# Mutating a minibinder against a MerR family regulator

The target is a MerR family transcriptional regulator from Rhodobacterales.

Target sequence: MRIGELADSLGVTTDTIRFYEKRGLIAADRRANGYRDFSPATVQLLKMIRLAQQLGFTLREIADLTSALQDAQMSADDVGSLLQAKITELEAKAANILSLRDILQTRLNDVCPLGLHPSA

Starting binder sequence: SSSPRVGLALLLYILFNPPALAQEAEESRRNGGGERMSPEEAADEIVEDINKQFDLSPEEKKQIRKNVLSILKRQ

All structures and binding effects described here are computed rather than measured.

1. Would the Ile71Leu variant bind the target less well than the starting binder? No, it is predicted to bind about as well. In the binder's fourth helix, Ile71 rests against target Ala76, whereas leucine meets neighboring Ser75, which binder Arg74 stops touching. The two similar hydrophobic side chains seem interchangeable here. The starting binder remains the parent sequence, the best design so far and the basis for new variants.

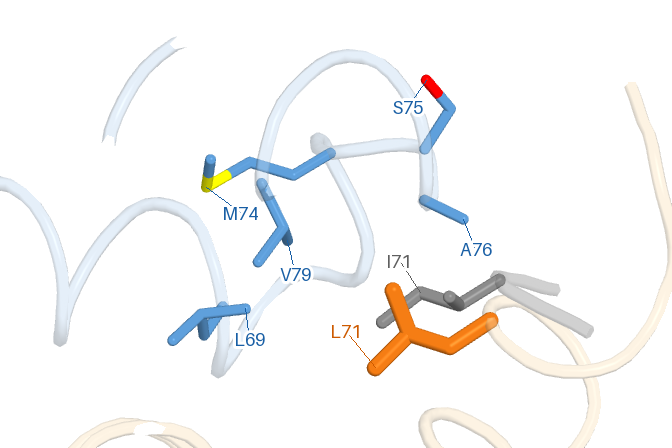
Ile71Leu, with the old side chain in gray, the new one in orange and target residues, including Ser75 and Ala76, in blue. In every panel, a dashed line is a polar contact in that particular model; only those that persist from model to model count as bonds in the text.

2. Which direction does binding move with Gly7Asp and Arg74Phe? Sharply downward in the prediction, with no reliable bound structure. Binder Gly7 grazes target Thr66, Leu69 and Gln70, while binder Arg74 leans on target Ser75. A charged aspartate may not fit where glycine lies so close, though either mutation could be responsible. Neither is kept.

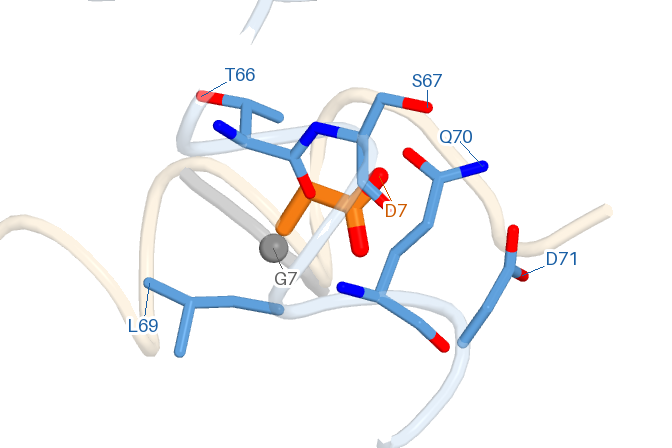
Gly7Asp, overlaid on the parent's pose, near target Thr66, Leu69 and Gln70.

3. Does Ala9Tyr hurt or help binding? It is predicted to help. Ala9, in the binder's first helix, has no consistent partner, but tyrosine reaches target Leu45, and binder Phe54 picks up target Gln44. The ring probably covers hydrophobic surface that alanine is too short to reach. Tyr9 joins the parent sequence.

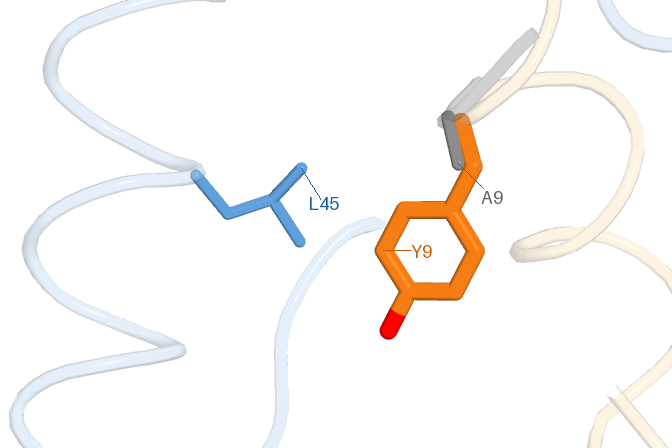
Ala9Tyr beside target Leu45.

4. Do Leu15Glu and Ile71Leu make this a weaker binder? Yes, it is predicted to be far weaker. In the parent, Leu15 touches target Phe57 and Ile71 lies along target Met74, Ser75 and Ala76; the variant cannot be placed with confidence. Because Ile71Leu was harmless earlier, the likelier cause is glutamate's charge facing a nonpolar ring. Both mutations are dropped.

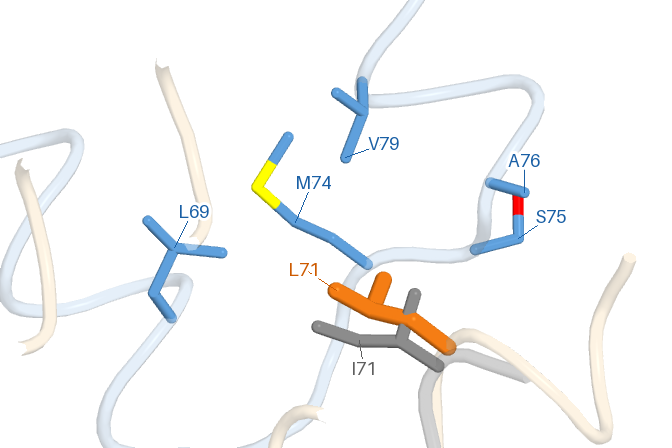
Ile71Leu, overlaid on the parent's pose, near target Met74, Ser75 and Ala76.

5. What would you expect from Leu8Phe together with Phe16Met? Expect much weaker binding. Binder Leu8 nestles among target Leu25, Leu45 and Ile49, and binder Phe16 covers target Met48, Leu51, Ala52 and Leu55. Both replacements are hydrophobic, yet no convincing complex emerges, suggesting that shape matters at one or both sites. The parent sequence stands.

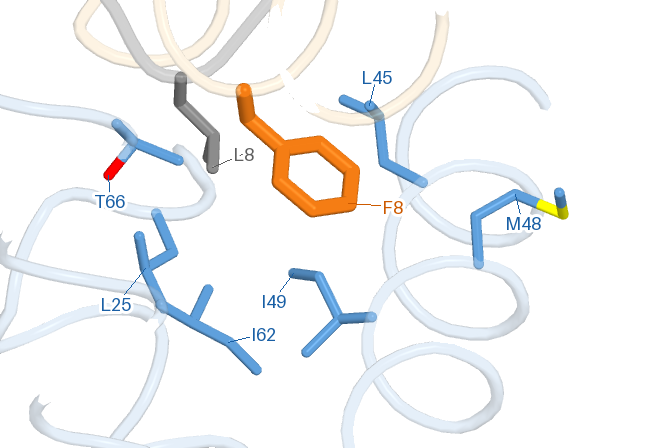
Leu8Phe among target Leu25, Leu45 and Ile49.

6. Does Leu10Arg impair binding? Yes, predicted binding is severely impaired. Binder Leu10 lies against target Leu69, and with arginine there the binder's position becomes uncertain. Replacing a leucine pairing with a long, charged side chain probably sacrifices hydrophobic burial, so Leu10 stays.

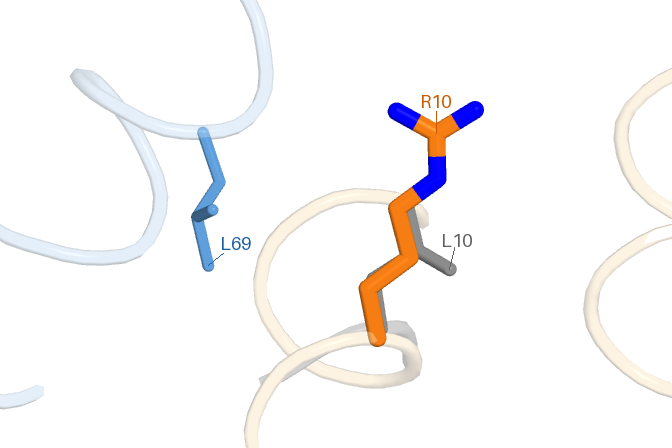
Leu10Arg beside target Leu69.

7. Would a variant with Ile14Val and Phe54Trp bind less well than the parent sequence? No, it is predicted to bind better. Binder position 14 keeps target Val79 and trades target Leu69 for Leu83. In the binder's third helix, Trp54 meets target Gln44, Leu45 and Met48 just as phenylalanine did, perhaps covering them more fully with its larger ring system. Binder Arg74 also gains target Met74. The credit cannot be divided, and both mutations are carried forward.

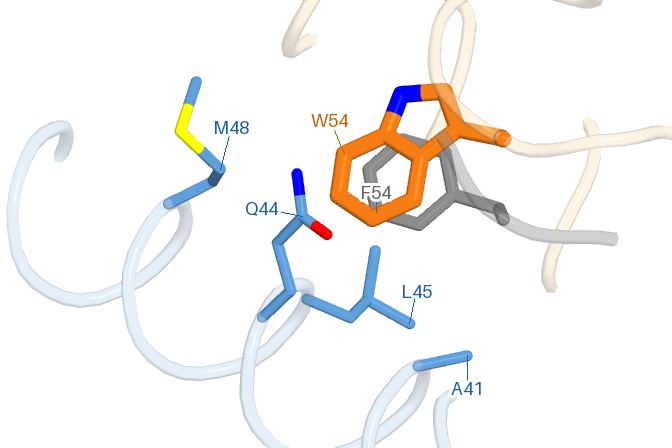
Phe54Trp against target Gln44, Leu45 and Met48.

8. Which way does binding move with Leu8Phe and Ser70Gly? Steeply downward, as modelled. Binder Phe8 keeps leucine's partners and adds target Tyr20, Ile62 and Thr66, but binder Phe16 loses target Ala52. Binder position 70 gives up a faint contact with target Ala72. The ring may crowd the interface, or glycine may loosen the fourth helix. Extra contacts do not guarantee a better design, and neither mutation is kept.

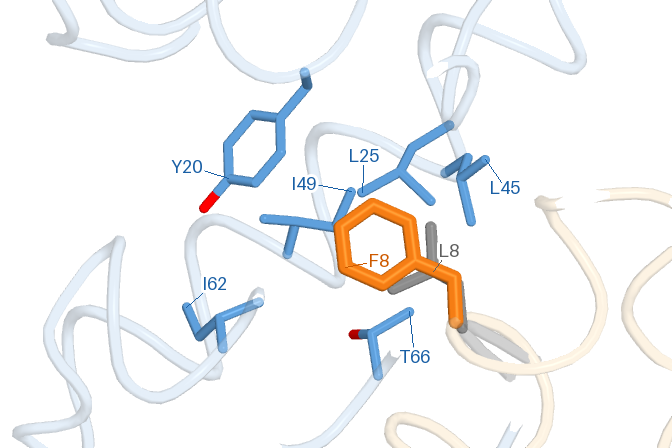
Leu8Phe with target Tyr20, Leu25, Ile62 and Thr66.

9. Does Trp54Ser hurt or help? It hurts predicted binding badly. Binder Trp54 spans target Gln44, Leu45 and Met48, while the small, polar serine holds none of them. Binder Ile71 and Arg74 also lose target Met74. This patch appears to need a broad side chain, and tryptophan stays.

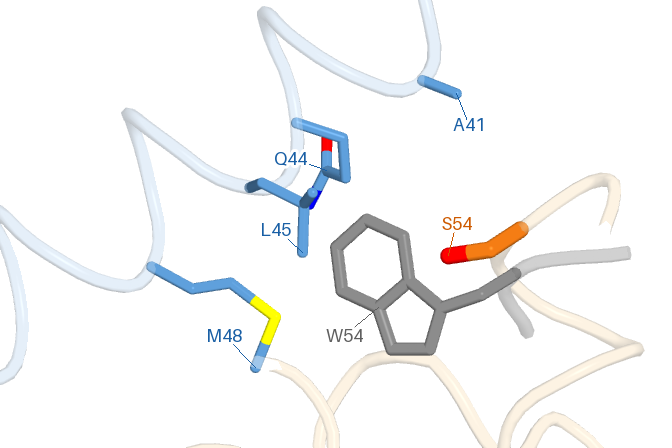
Trp54Ser facing target Gln44, Leu45 and Met48.

10. Does Ser2Trp make this a weaker binder? Yes, a much weaker one in the prediction. Ser2, in the binder's opening loop, only brushes target Gln70, and tryptophan finds no lasting partner. Binder Val6 loses its backbone hydrogen bond to target Gln70, and binder Arg74 loses target Met74. The bulky ring may unsettle the loop without burying anything in return, and it is not kept.

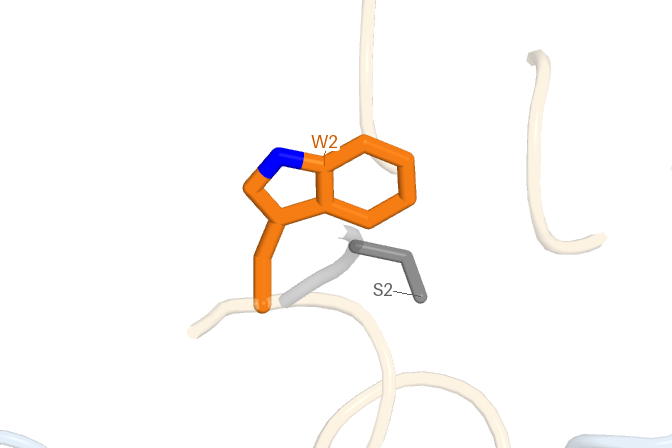
Ser2Trp, with the parent overlaid on the new pose and no target residue near enough to draw.

11. What would you expect if Gly7Ala and Pro18Trp were applied? Expect far weaker binding. The backbone of binder Gly7 hydrogen-bonds to target Gln70, whereas binder Pro18 has no stable contact. The variant yields no trustworthy complex. Even a methyl group might be too much at position 7, but replacing proline could also alter the loop after the first helix. The parent sequence is unchanged.

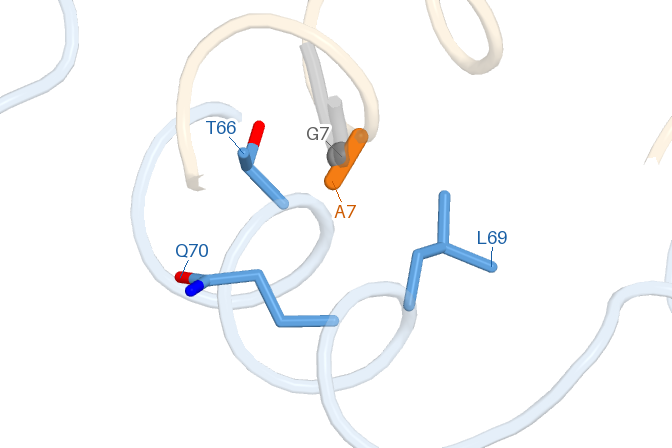
Gly7Ala near target Thr66, Leu69 and Gln70.

12. Does Phe16Tyr impair binding? Yes, computed binding falls greatly. Binder Tyr16 hydrogen-bonds to the backbone of target Leu51 and still touches Leu51 and Leu55, but leaves Met48 and Ala52. Other binder residues pick up those two, while binder Val6, Val14 and Trp54 lose target Gln70, Leu83 and Leu45, respectively. Accommodating one hydroxyl seems to shift the whole interface, so Phe16 stays.

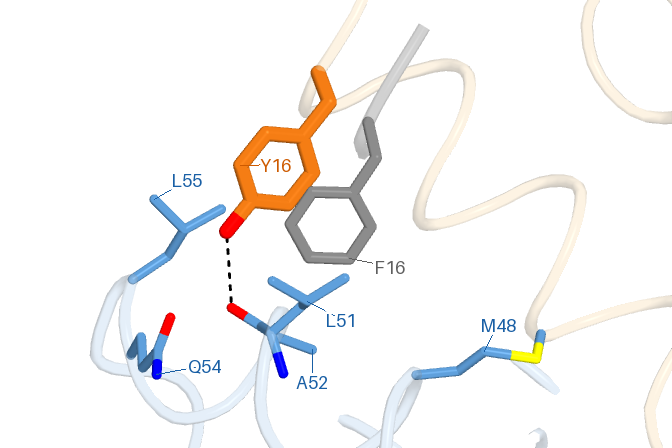
Phe16Tyr among target Met48, Leu51, Ala52 and Leu55.

13. Would the Leu8Glu variant bind less well than the parent sequence? Yes, far less well, according to the prediction. Target Leu25, Leu45 and Ile49 give binder Leu8 oily surroundings, and with glutamate no dependable binding arrangement is found. Burying a carboxylate without a compensating partner is probably too costly. The mutation is discarded.

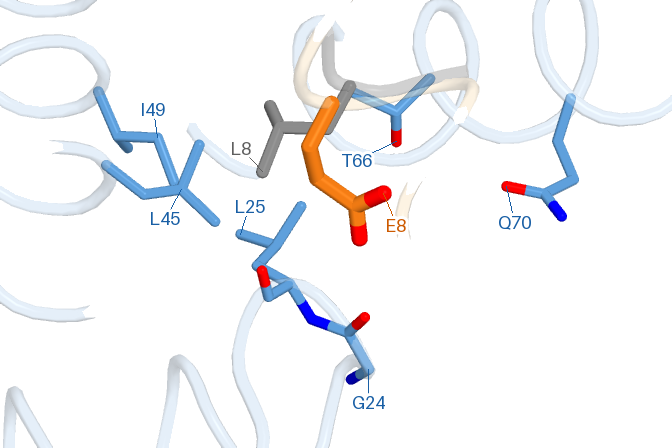
Leu8Glu among target Leu25, Leu45 and Ile49.

14. In which direction do Arg5Ile and Ala22Gln move binding? Far downward, by computation. Binder Arg5 skims target residues including Leu25, Leu45 and Gln70, while isoleucine settles on Leu45. Binder position 22 makes no steady contact either way. Binder Leu15 gains target Leu55, and binder Phe16 loses target Ala52. These modest changes do not explain so large a drop. Neither mutation is kept.

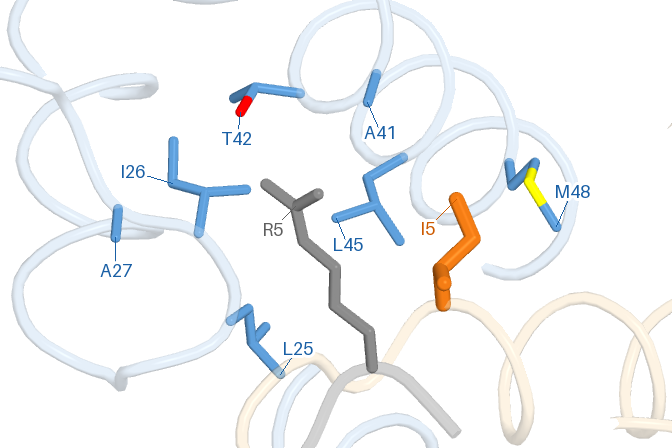
Arg5Ile near target Leu25, Ala27 and Leu45.

15. Do Ser2Thr, Leu12Tyr and Phe16Tyr together hurt or help? They are predicted to hurt a great deal. Binder position 2 loses its light touch on target Gln70. Binder Tyr12 keeps target Met48 and adds Leu51, while binder Tyr16 loses target Met48 and Ala52. Despite gains elsewhere, binder Trp54 again parts from target Leu45. Phe16Tyr was damaging alone and could account for this, leaving the other two hard to judge. All three are dropped.

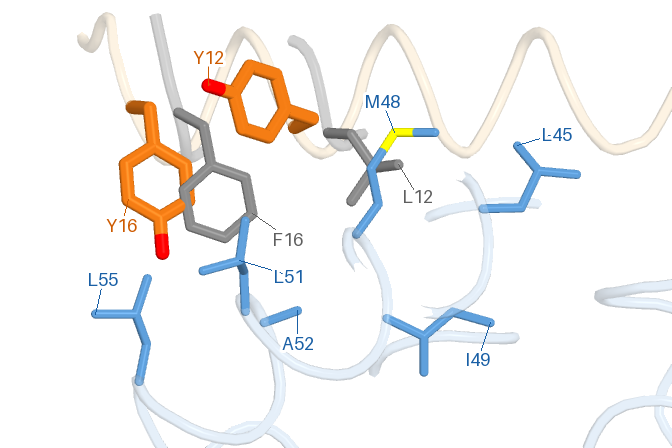
Phe16Tyr and Leu12Tyr near target Met48, Leu51 and Leu55.

16. Does Leu10Val weaken the binder? Yes, modelled binding is much weaker. Valine still touches target Leu69, but binder Phe16 loses target Ala52 and binder Trp54 loses target Leu45. The shorter side chain may tilt the helix to reach its partner. Alongside the arginine result, this suggests that position 10 needs leucine's shape as well as its hydrophobicity. Leucine stays.

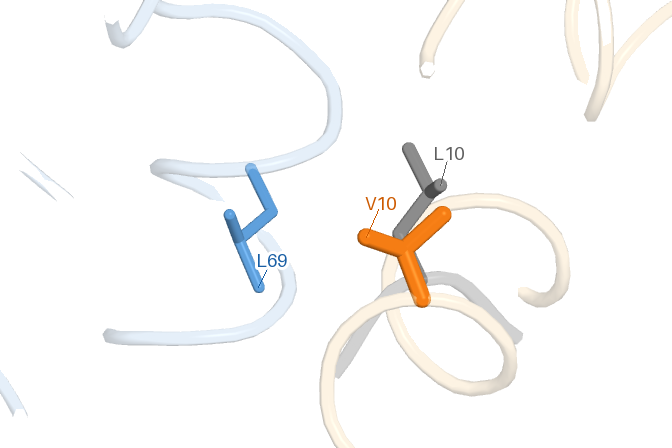
Leu10Val beside target Leu69.

17. What would you expect from Val6Ser? Expect weaker binding. Binder Ser6 keeps valine's backbone hydrogen bond to target Gln70 and also bonds to it through its side chain. The contacts do not explain the decline, although a new hydrogen bond often gains little when it merely replaces one with water. Val6 is retained.

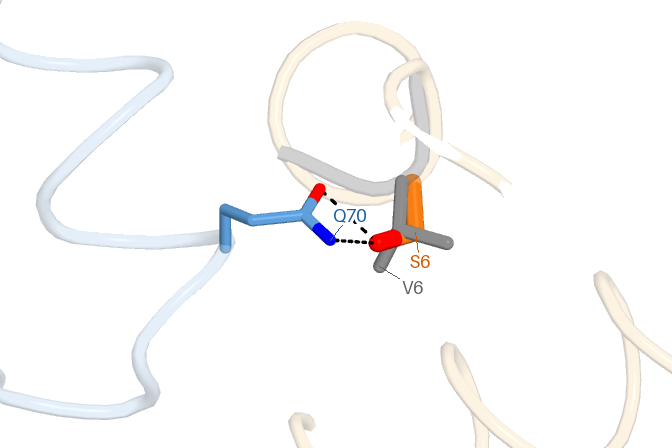
Val6Ser beside target Gln70.

18. Do Ser3Ala, Leu8Ile and Leu11Phe impair binding? No, they improve predicted binding. Binder Phe11 keeps target Ile62 and Leu65, gives up Leu69 and reaches Ala52 and Phe57. Binder Ile8 holds target Leu45 and Ile49 but releases Leu25. A backbone hydrogen bond to target Gln70 passes from binder position 3 to Pro4, and binder Leu15 gains target Leu55. The new ring plausibly fills space between target helices, though no variant isolates its effect. All three mutations enter the parent sequence.

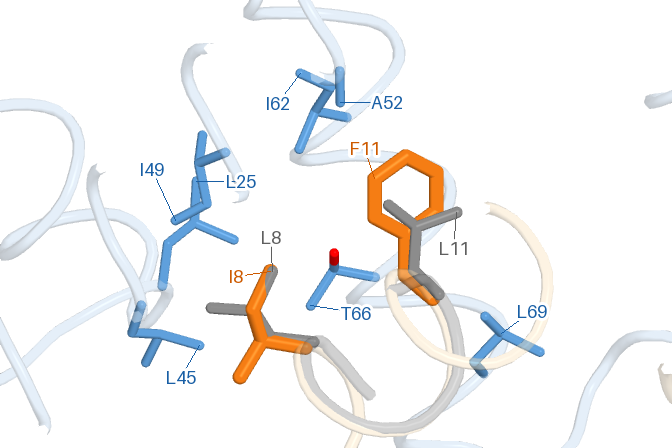
Leu11Phe and Leu8Ile among target Leu45, Ile49, Ala52 and Ile62.

19. Would a variant with Pro4Arg and Pro18Trp bind less well than the parent sequence? Yes, it is predicted to bind far less well. Binder position 4 trades its backbone hydrogen bond to target Gln70 for contact with Gly24. Binder position 18, previously without a steady partner, now meets target Ala76, Val79, Gly80 and Leu83. Losing the hydrogen bond, or the stiffness of either proline, may outweigh those gains. Both prolines stay.

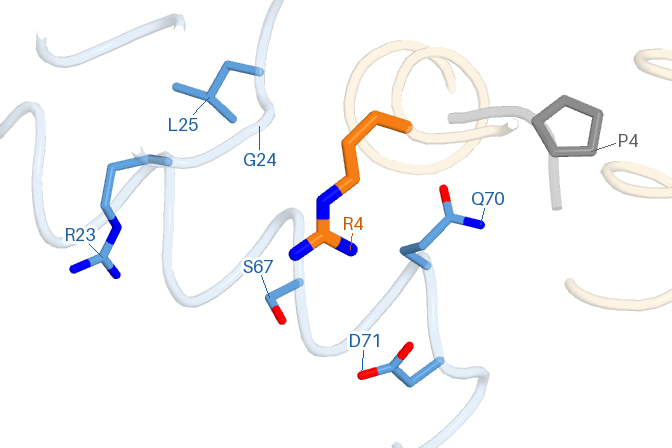
Pro4Arg near target Gly24 and Gln70, with the parent overlaid on the new pose.

The best design overall is variant 18, which carries Ser3Ala, Leu8Ile, Ala9Tyr, Leu11Phe, Ile14Val and Phe54Trp and is predicted to bind far better than the starting binder.

Final binder sequence: SSAPRVGIYLFLYVLFNPPALAQEAEESRRNGGGERMSPEEAADEIVEDINKQWDLSPEEKKQIRKNVLSILKRQ

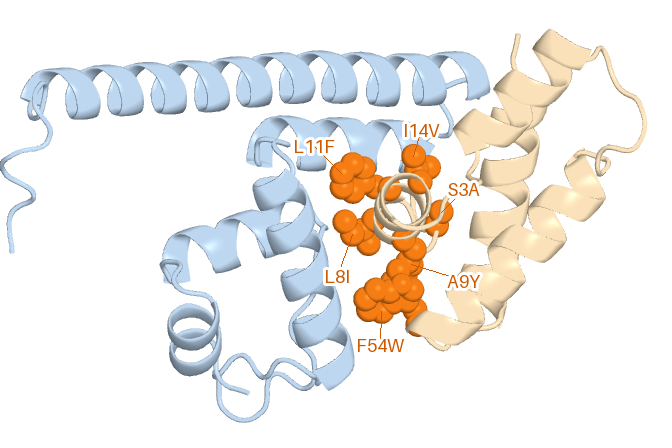
The final complex, with the target in pale blue, the binder in pale orange and side chains that differ from the start as orange spheres.

For this target, the predictions favor a binder whose first helix presents a closely fitted hydrophobic face. That means an aliphatic residue at binder position 8 against target Leu45 and Ile49, tyrosine at 9 over target Leu45, and leucine at 10 against target Leu69. The best design puts phenylalanine at 11 among target Ala52, Phe57, Ile62 and Leu65, with aliphatic residues at 12, 14 and 15 meeting target Met48, Val79 and Phe57, respectively. Binder position 16 favors plain phenylalanine, and position 54 a large aromatic over target Gln44, Leu45 and Met48.

Around that core, the favored design hydrogen-bonds to target Gln70 through the backbone of binder Pro4, Val6 and Gly7. Binder Asn67 bonds to the backbone of target Leu69 and Gln70, while binder Ile71 and Arg74 rest on the target loop around Met74 and Ser75.

The predictions argue against charge on the hydrophobic face, a hydroxyl on the ring at binder position 16, small side chains at 10 or 54, tryptophan at 2 and serine at 6. Phenylalanine at 8 and replacements for binder Pro4, Gly7 or Pro18 are also suspect, although they appear only alongside other mutations. Above all, the predictions favor added contacts that leave the rest of the hydrophobic fit intact.